# Nanobody variants against an acyl carrier protein

Target, an acyl carrier protein from Cystobacterineae: MADIVTEAVAEIRRIVREELEFEGAVEPSHDLLRDLQLDSLGLTVLAVGLENRFRVLLSEEDAQGVRTVEDLARLVAARVEAAKPDVGAHP

Starting nanobody (the binder), numbered sequentially rather than by an antibody scheme: QWQLVESGGGLVQAGGSLRLSCTASGRSFGIGVTGWYRQTAGNEREWVAFISIGGRTKYADSVKGRFTISRDNAKNTVYLQMNSLKPEDTAVYYCARREFRPGAVFGTTYWGQGTPVTVSS

Folding the sequences together gives this model.
Amino acid sequence: MADIVTEAVAEIRRIVREELEFEGAVEPSHDLLRDLQLDSLGLTVLAVGLENRFRVLLSEEDAQGVRTVEDLARLVAARVEAAKPDVGAHP
Amino acid sequence: QWQLVESGGGLVQAGGSLRLSCTASGRSFGIGVTGWYRQTAGNEREWVAFISIGGRTKYADSVKGRFTISRDNAKNTVYLQMNSLKPEDTAVYYCARREFRPGAVFGTTYWGQGTPVTVSS
């Protein structure tokens, strides 16, 4: 969980700075709309990049309460954990 | 009852061109992003190109300079012009639309059924 959150923050930073060409710092506390100023295209590129990198789906139902980089990273980590088939293998 | 309908796929020689169309039936494109994904057998879908309602575009690196996405709002249609096609572009191409509520950070994604493209050497 913590390693995945750290990886997700790093990937969010990479996508926002490199693919979306944002010039500022990208920090866990930054708001996706206000601080990073993402529009619908930017949000789409970010979401698709994270879905591909972590092999998860990110849907509107799951996004309630997601505002910051850290919120998004924690959602990604939660979806990665939920996708593991580990539970059904234990007696 | 609305859906996205892709057309324009087929078989083409390497170096050739195709134009894919994606039409929204039963409703017009609203606030959001329409785009194209592609998928080869045994692999995940990868994004290809996106276009926003305002006309901004973004392309995957593998298609920059060769593919162009455009929109005709009067026809509720988004096009993908594919030039200089390579065998590596062989895939099923899916149209997808992501709609956003105001203030939302995620959208809801609607998928077309896909149109196959084969590029022969």

Every structure and outcome here is a computed prediction, and none has been measured.

## CDR3 and its surroundings

Q: What happens when the first candidate swaps binder Gly103 to His, in CDR3?

A: Predicted binding is essentially unchanged. Glycine only grazes target Leu33, and the larger histidine does no more. Elsewhere, binder Glu44 sits less closely against target Arg55 and binder Arg101 loses its salt bridge to target Glu60, at no evident cost. The starting design remains the current lead.

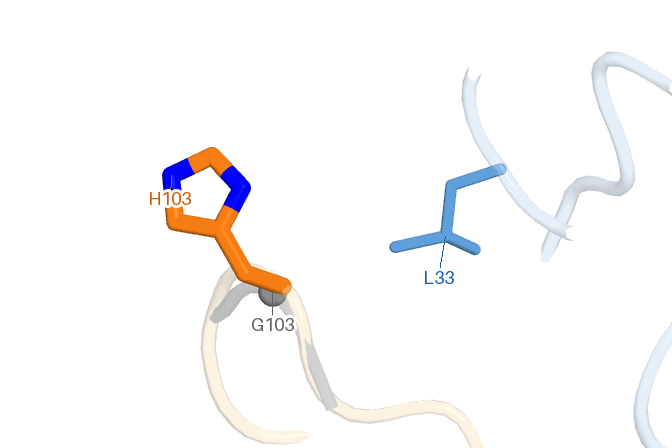
Binder Gly103 to His beside target Leu33, with the old residue in gray, the new one in orange and the target in blue. Throughout, dashed lines are the polar contacts of just the one model drawn; the discussion ignores those that don't recur across predictions.

Q: How does the CDR3 swap Phe100 to Arg fare?

A: This candidate scores below the current lead. Phenylalanine rests against target Ser40 and Leu43, whereas arginine keeps only Leu43. Binder Arg98 gains a hydrogen bond to the backbone of target Leu58, but binder Val105 and Phe106 both lose contacts. A flexible, charged chain is probably a poor substitute for the nonpolar ring, so Phe100 stays.

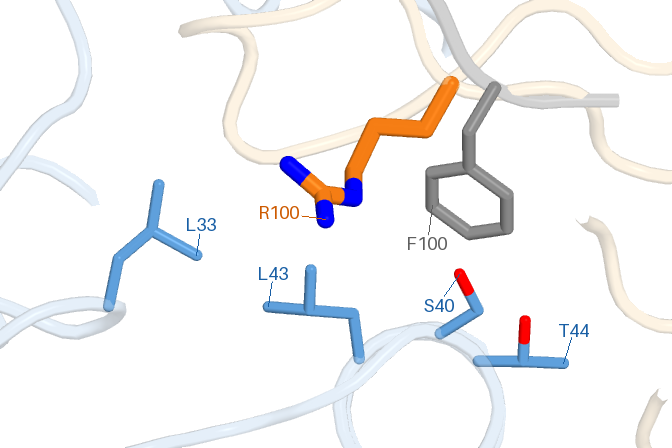
Binder Phe100 to Arg, with target Leu33, Ser40, Leu43 and Thr44.

Q: What about Phe106 to Trp together with Gly107 to His, further along CDR3?

A: The pair is predicted to be harmful. In the current lead, Phe106 lies among target Leu58, Ser59, Glu60, Ala63, Leu72 and Leu75, while Gly107 brushes target Glu60. The model cannot place the candidate reliably, so its contacts are unknown. Enlarging both neighbors may crowd the loop, though neither can be blamed alone, and both swaps are dropped.

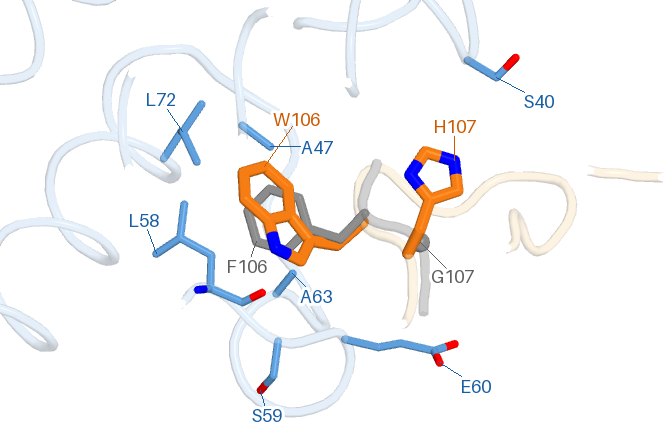
Binder Phe106 to Trp and Gly107 to His, with target residues including Leu58, Ser59, Glu60 and Ala63.

Q: What follows from combining Val33 to Gln in CDR1 with Gly103 to Ile in CDR3?

A: Predicted binding is sharply reduced. Binder Val33 normally nestles against target Ser40, Leu41 and Thr44, and Gly103 hardly reaches target Leu33. With both swapped, no dependable arrangement of the complex emerges. A longer, polar glutamine may fit badly against the helix, but isoleucine could also distort a loop shape that glycine permits. The current lead is retained.

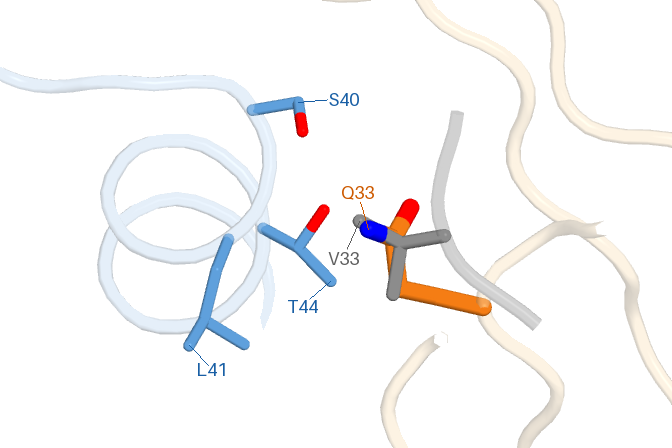
Binder Val33 to Gln, with target Ser40, Leu41 and Thr44.

Q: How does the model respond to Val105 to Trp in CDR3?

A: It rates the candidate less likely to bind. Tryptophan keeps valine's contacts with target Leu32, Leu33 and Val66 and adds Leu43, but the whole binder shifts. Binder Trp47 and Phe50 leave target Val48, with Trp47 now hydrogen bonding to target Glu19, and binder Asp61 approaches the like-charged target Glu21. Making room for the large ring seems to cost more elsewhere than it gains locally, and Val105 stays.

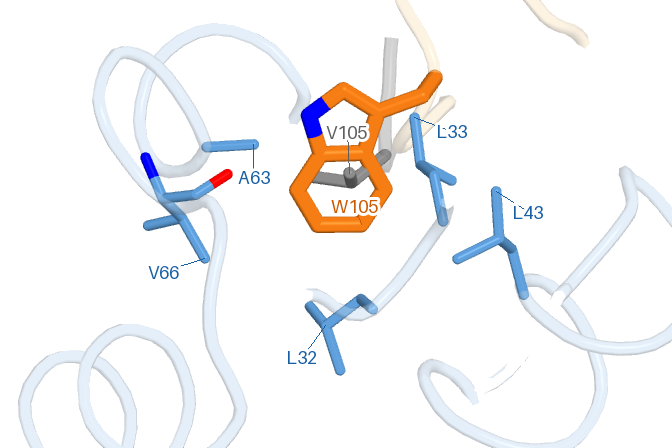
Binder Val105 to Trp, with target Leu32, Leu33, Leu43, Ala63 and Val66.

Q: What is the effect of Phe106 to Leu in CDR3?

A: Predicted affinity is higher, and this candidate becomes the current lead. Leucine still meets target Leu58, Ser59 and Ala63, while giving up the ring's contacts with Glu60, Leu72 and Leu75. The contacts alone do not explain the gain. One possibility is that a smaller hydrophobic side chain settles against this target loop with less strain.

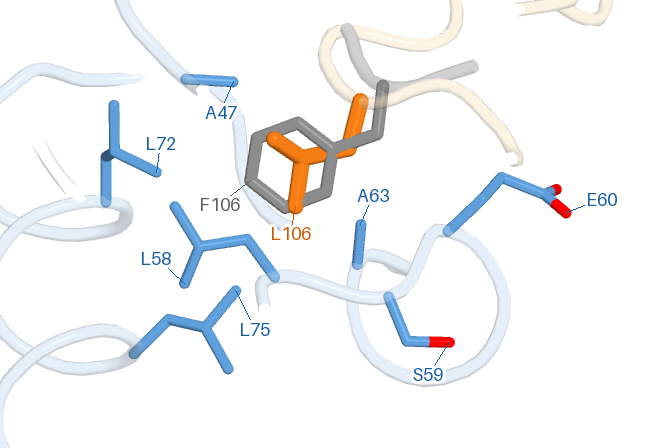
Binder Phe106 to Leu, with target residues including Leu58, Ser59, Ala63, Leu72 and Leu75.

## CDR2 near target Asp39 and Leu41

Q: How does a candidate with Arg56 to Lys and Thr57 to Asp, both in CDR2, compare?

A: It scores about level with the current lead. Lysine preserves arginine's contact with target Leu41 but not its salt bridge to target Asp39, and aspartate loses threonine's faint touch on Leu41. Binder Val33 also leaves target Ser40 and Leu41, and binder Lys58 loses its hydrogen bond to the backbone of target Glu19.

New framework contacts may compensate: binder Tyr37 hydrogen bonds to target Glu51 and meets target Leu57, while the backbone of binder Trp47 bonds to target Asn52. Neither swap is carried forward.

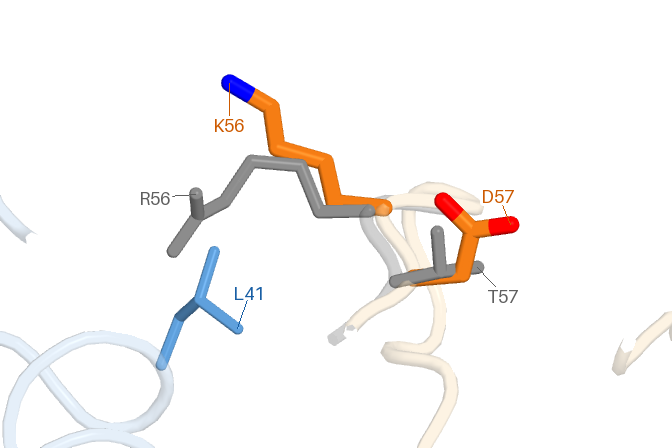
Binder Arg56 to Lys and Thr57 to Asp near target Leu41, with the old binder overlaid on the new pose.

## CDR3 between target Ser40 and Glu60

Q: What does Leu106 to Tyr do in CDR3?

A: It lowers predicted affinity, so Leu106 stays. Tyrosine retains target Leu58, Ser59 and Ala63, reaches Ala47 and Glu60, and hydrogen bonds to Glu51. These additions do not account for the decline. Since phenylalanine also scores below leucine, the site may accommodate a compact aliphatic group more easily than an aromatic ring.

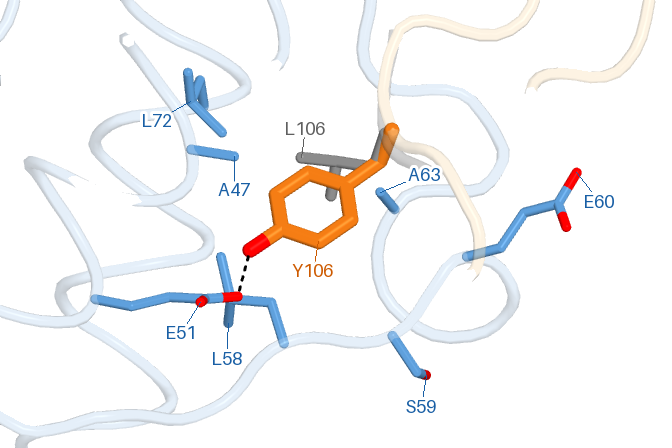
Binder Leu106 to Tyr, with target residues including Ala47, Glu51, Leu58 and Glu60.

Q: Where does Phe100 to Pro, also in CDR3, leave the design?

A: It is far less likely to bind, by the model, and the swap is discarded. The ring that lay against target Ser40 and Leu43 is gone, and the binder's placement becomes uncertain. Proline also restricts the backbone and may reshape the loop. Together with the arginine result, this suggests that the position benefits from a sizable nonpolar side chain.

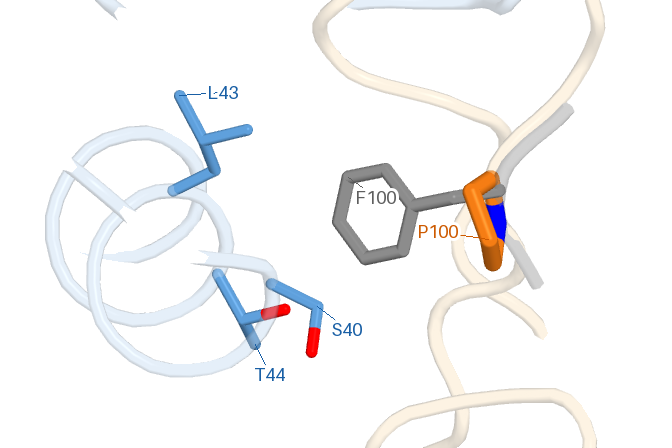
Binder Phe100 to Pro, with target Ser40, Leu43 and Thr44.

Q: What comes of the CDR3 swap Thr108 to His?

A: The swap is predicted to be harmless, though no help. Threonine hydrogen bonds to target Glu60, whereas histidine only skims it. That bond therefore appears dispensable in this setting. The current lead keeps Thr108.

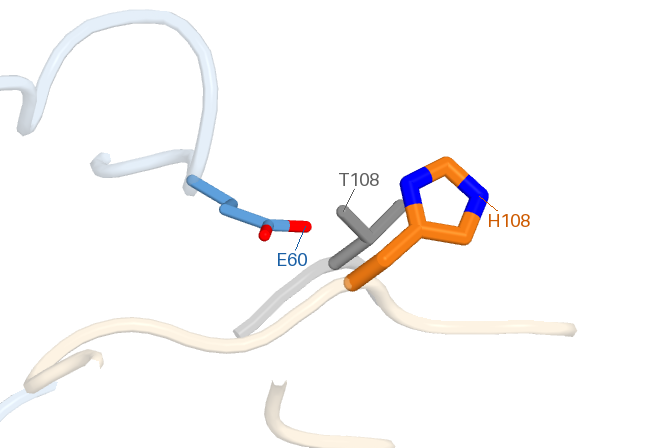
Binder Thr108 to His beside target Glu60.

Q: And what of its neighbor, Gly107 to Ala?

A: Predicted binding is improved, and Ala107 joins Leu106 in the current lead. Glycine makes only glancing contact with target Leu58 and Glu60. With alanine, a hydrogen bond forms between the binder's backbone and that of Glu60. Because alanine allows fewer backbone shapes than glycine, it may help by holding the loop in position for this bond.

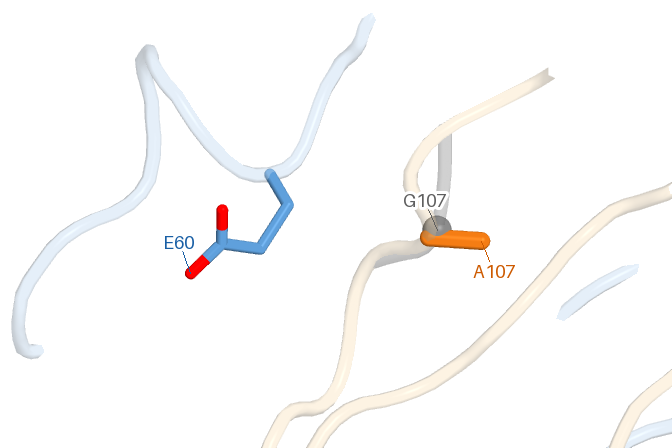
Binder Gly107 to Ala beside target Glu60.

## Along the target helix from Ser40 to Val48

Q: How do Ile31 to Thr in CDR1 and Ser52 to Glu in CDR2 perform together?

A: The candidate scores above the current lead and replaces it, bringing both swaps along. Isoleucine has no consistent contact with the target, while threonine lightly touches target Ser40. Glutamate lies against target Leu41, which serine scarcely reaches. Its longer carbon chain may cover some of that hydrophobic surface, but neither swap is tested alone, so the credit cannot be divided.

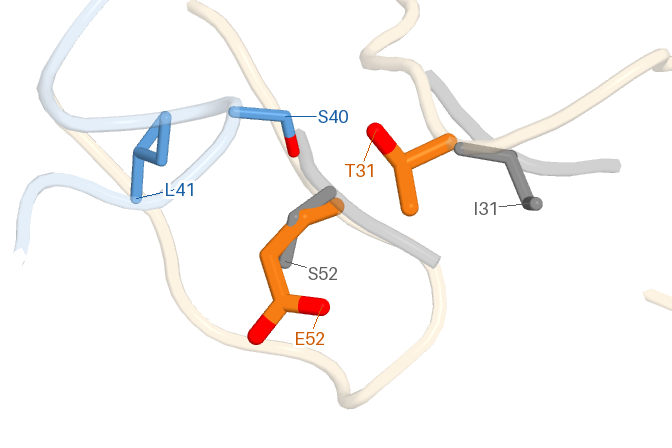
Binder Ser52 to Glu and Ile31 to Thr, with target Ser40 and Leu41.

Q: What is the result of Arg98 to His, near the start of CDR3?

A: Predicted affinity is about the same. Arginine both leans on target Thr44 and hydrogen bonds to it, and histidine keeps the contact without the bond. Binder Phe50 gains contacts with target Leu41 and Val45, which may offset the loss. Arg98 remains in the current lead.

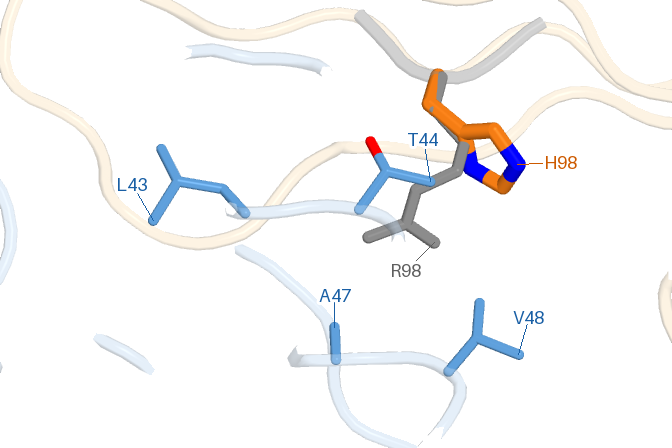
Binder Arg98 to His, with target Leu43, Thr44, Ala47 and Val48.

Q: How does the CDR2 swap Lys58 to Ile turn out?

A: Predicted affinity is much lower, so Lys58 stays. Both side chains contact target Leu41 and Val45, but only lysine has an amino group to hydrogen bond with the backbone of target Glu19. Losing that tip is a plausible cause. However, the candidate with Lys56 and Asp57 loses the same bond without a net penalty, so lysine's charge or unbranched shape may matter too.

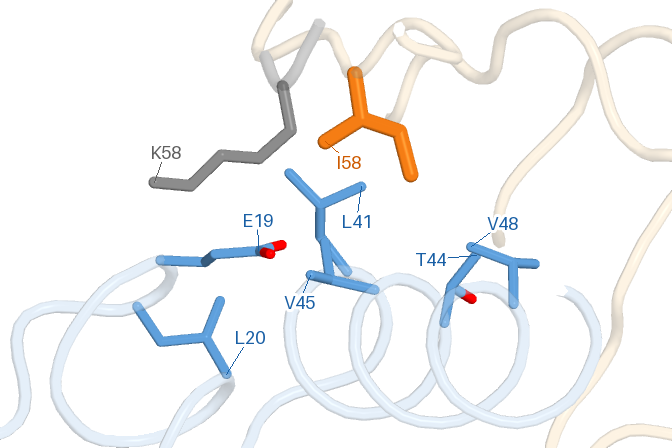
Binder Lys58 to Ile, with target residues including Glu19, Leu20, Leu41 and Val45.

Q: What happens with Arg98 to Tyr in CDR3?

A: This swap is predicted to be harmful and is not kept. Tyrosine stays against target Thr44 without arginine's hydrogen bond. Binder Phe50 gains contact with target Val45 and binder Val105 with target Leu43, while binder Thr108 loses its bond to target Glu60. Earlier candidates tolerate losing either hydrogen bond separately, so the cause may be their combined loss or the bulk of the ring.

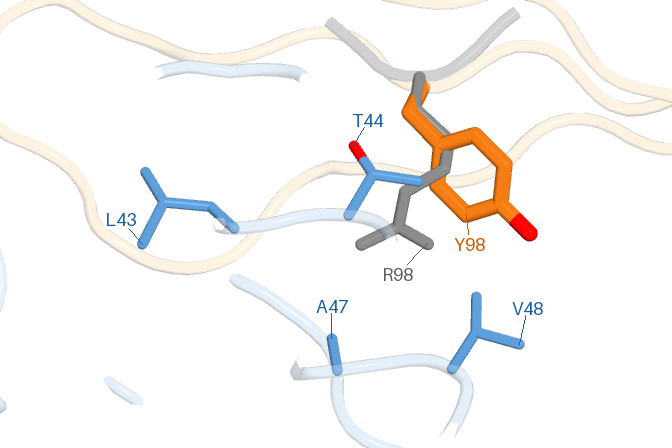
Binder Arg98 to Tyr, with target Leu43, Thr44, Ala47 and Val48.

Q: How does pairing Thr31 to Leu in CDR1 with Lys58 to Val in CDR2 affect the design?

A: Predicted binding is reduced, and the current lead stands. Leucine loses threonine's light touch on target Ser40. Valine, like isoleucine, maintains contact with target Leu41 and Val45 but cannot bond to the backbone of target Glu19. This agrees with a preference for lysine at binder position 58, although the accompanying swap prevents a clean comparison.

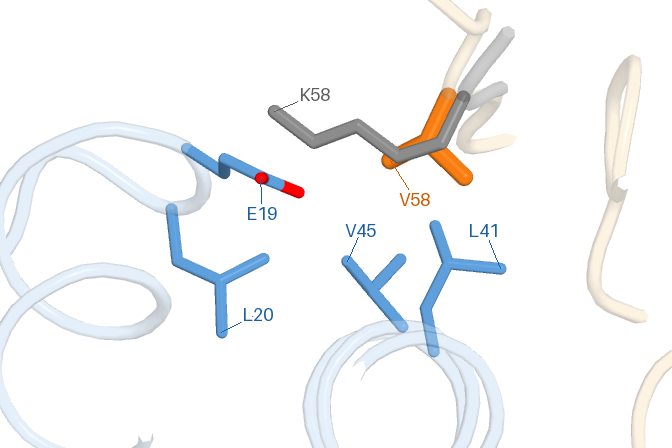
Binder Lys58 to Val, with target Glu19, Leu20, Leu41 and Val45.

## The whole interface

The highest-ranked design carries Ile31 to Thr, Ser52 to Glu, Phe106 to Leu and Gly107 to Ala. It scores far above the starting design, and its interface is predicted with confidence.

Its sequence: QWQLVESGGGLVQAGGSLRLSCTASGRSFGTGVTGWYRQTAGNEREWVAFIEIGGRTKYADSVKGRFTISRDNAKNTVYLQMNSLKPEDTAVYYCARREFRPGAVLATTYWGQGTPVTVSS

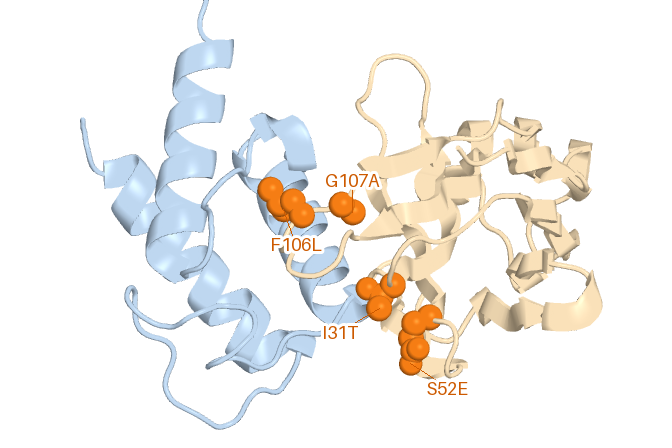
The final complex, with the target in pale blue, the binder in pale orange and the side chains that differ from the start as orange spheres.

Along the target helix from Ser40 to Val48, the predictions favor a largely nonpolar binder surface, with compact Val33 and aromatic Phe100. Binder Tyr37, Trp47 and Phe50 cover target Val48, although no candidate varies them. Binder Lys58 offers both a carbon chain for the helix and a hydrogen bond donor for the backbone of target Glu19. Binder Thr31 and Glu52 are favored as a pair, and position 98 accepts arginine or histidine.

Against the target's loops, the model prefers modest side chains in CDR3: valine at 105 for target Leu32, Leu33 and Val66, leucine at 106 for target Leu58, Ser59 and Ala63, and alanine at 107 for a backbone bond with target Glu60. Binder positions 103 and 108 each tolerate histidine without benefit.

The predictions argue against tryptophan at binder position 105, aromatic rings at 106, tyrosine at 98, arginine or proline at 100, and short, branched side chains at 58. On this target, added contacts do not reliably raise predicted affinity, and the fit of a side chain appears to count for more than its reach.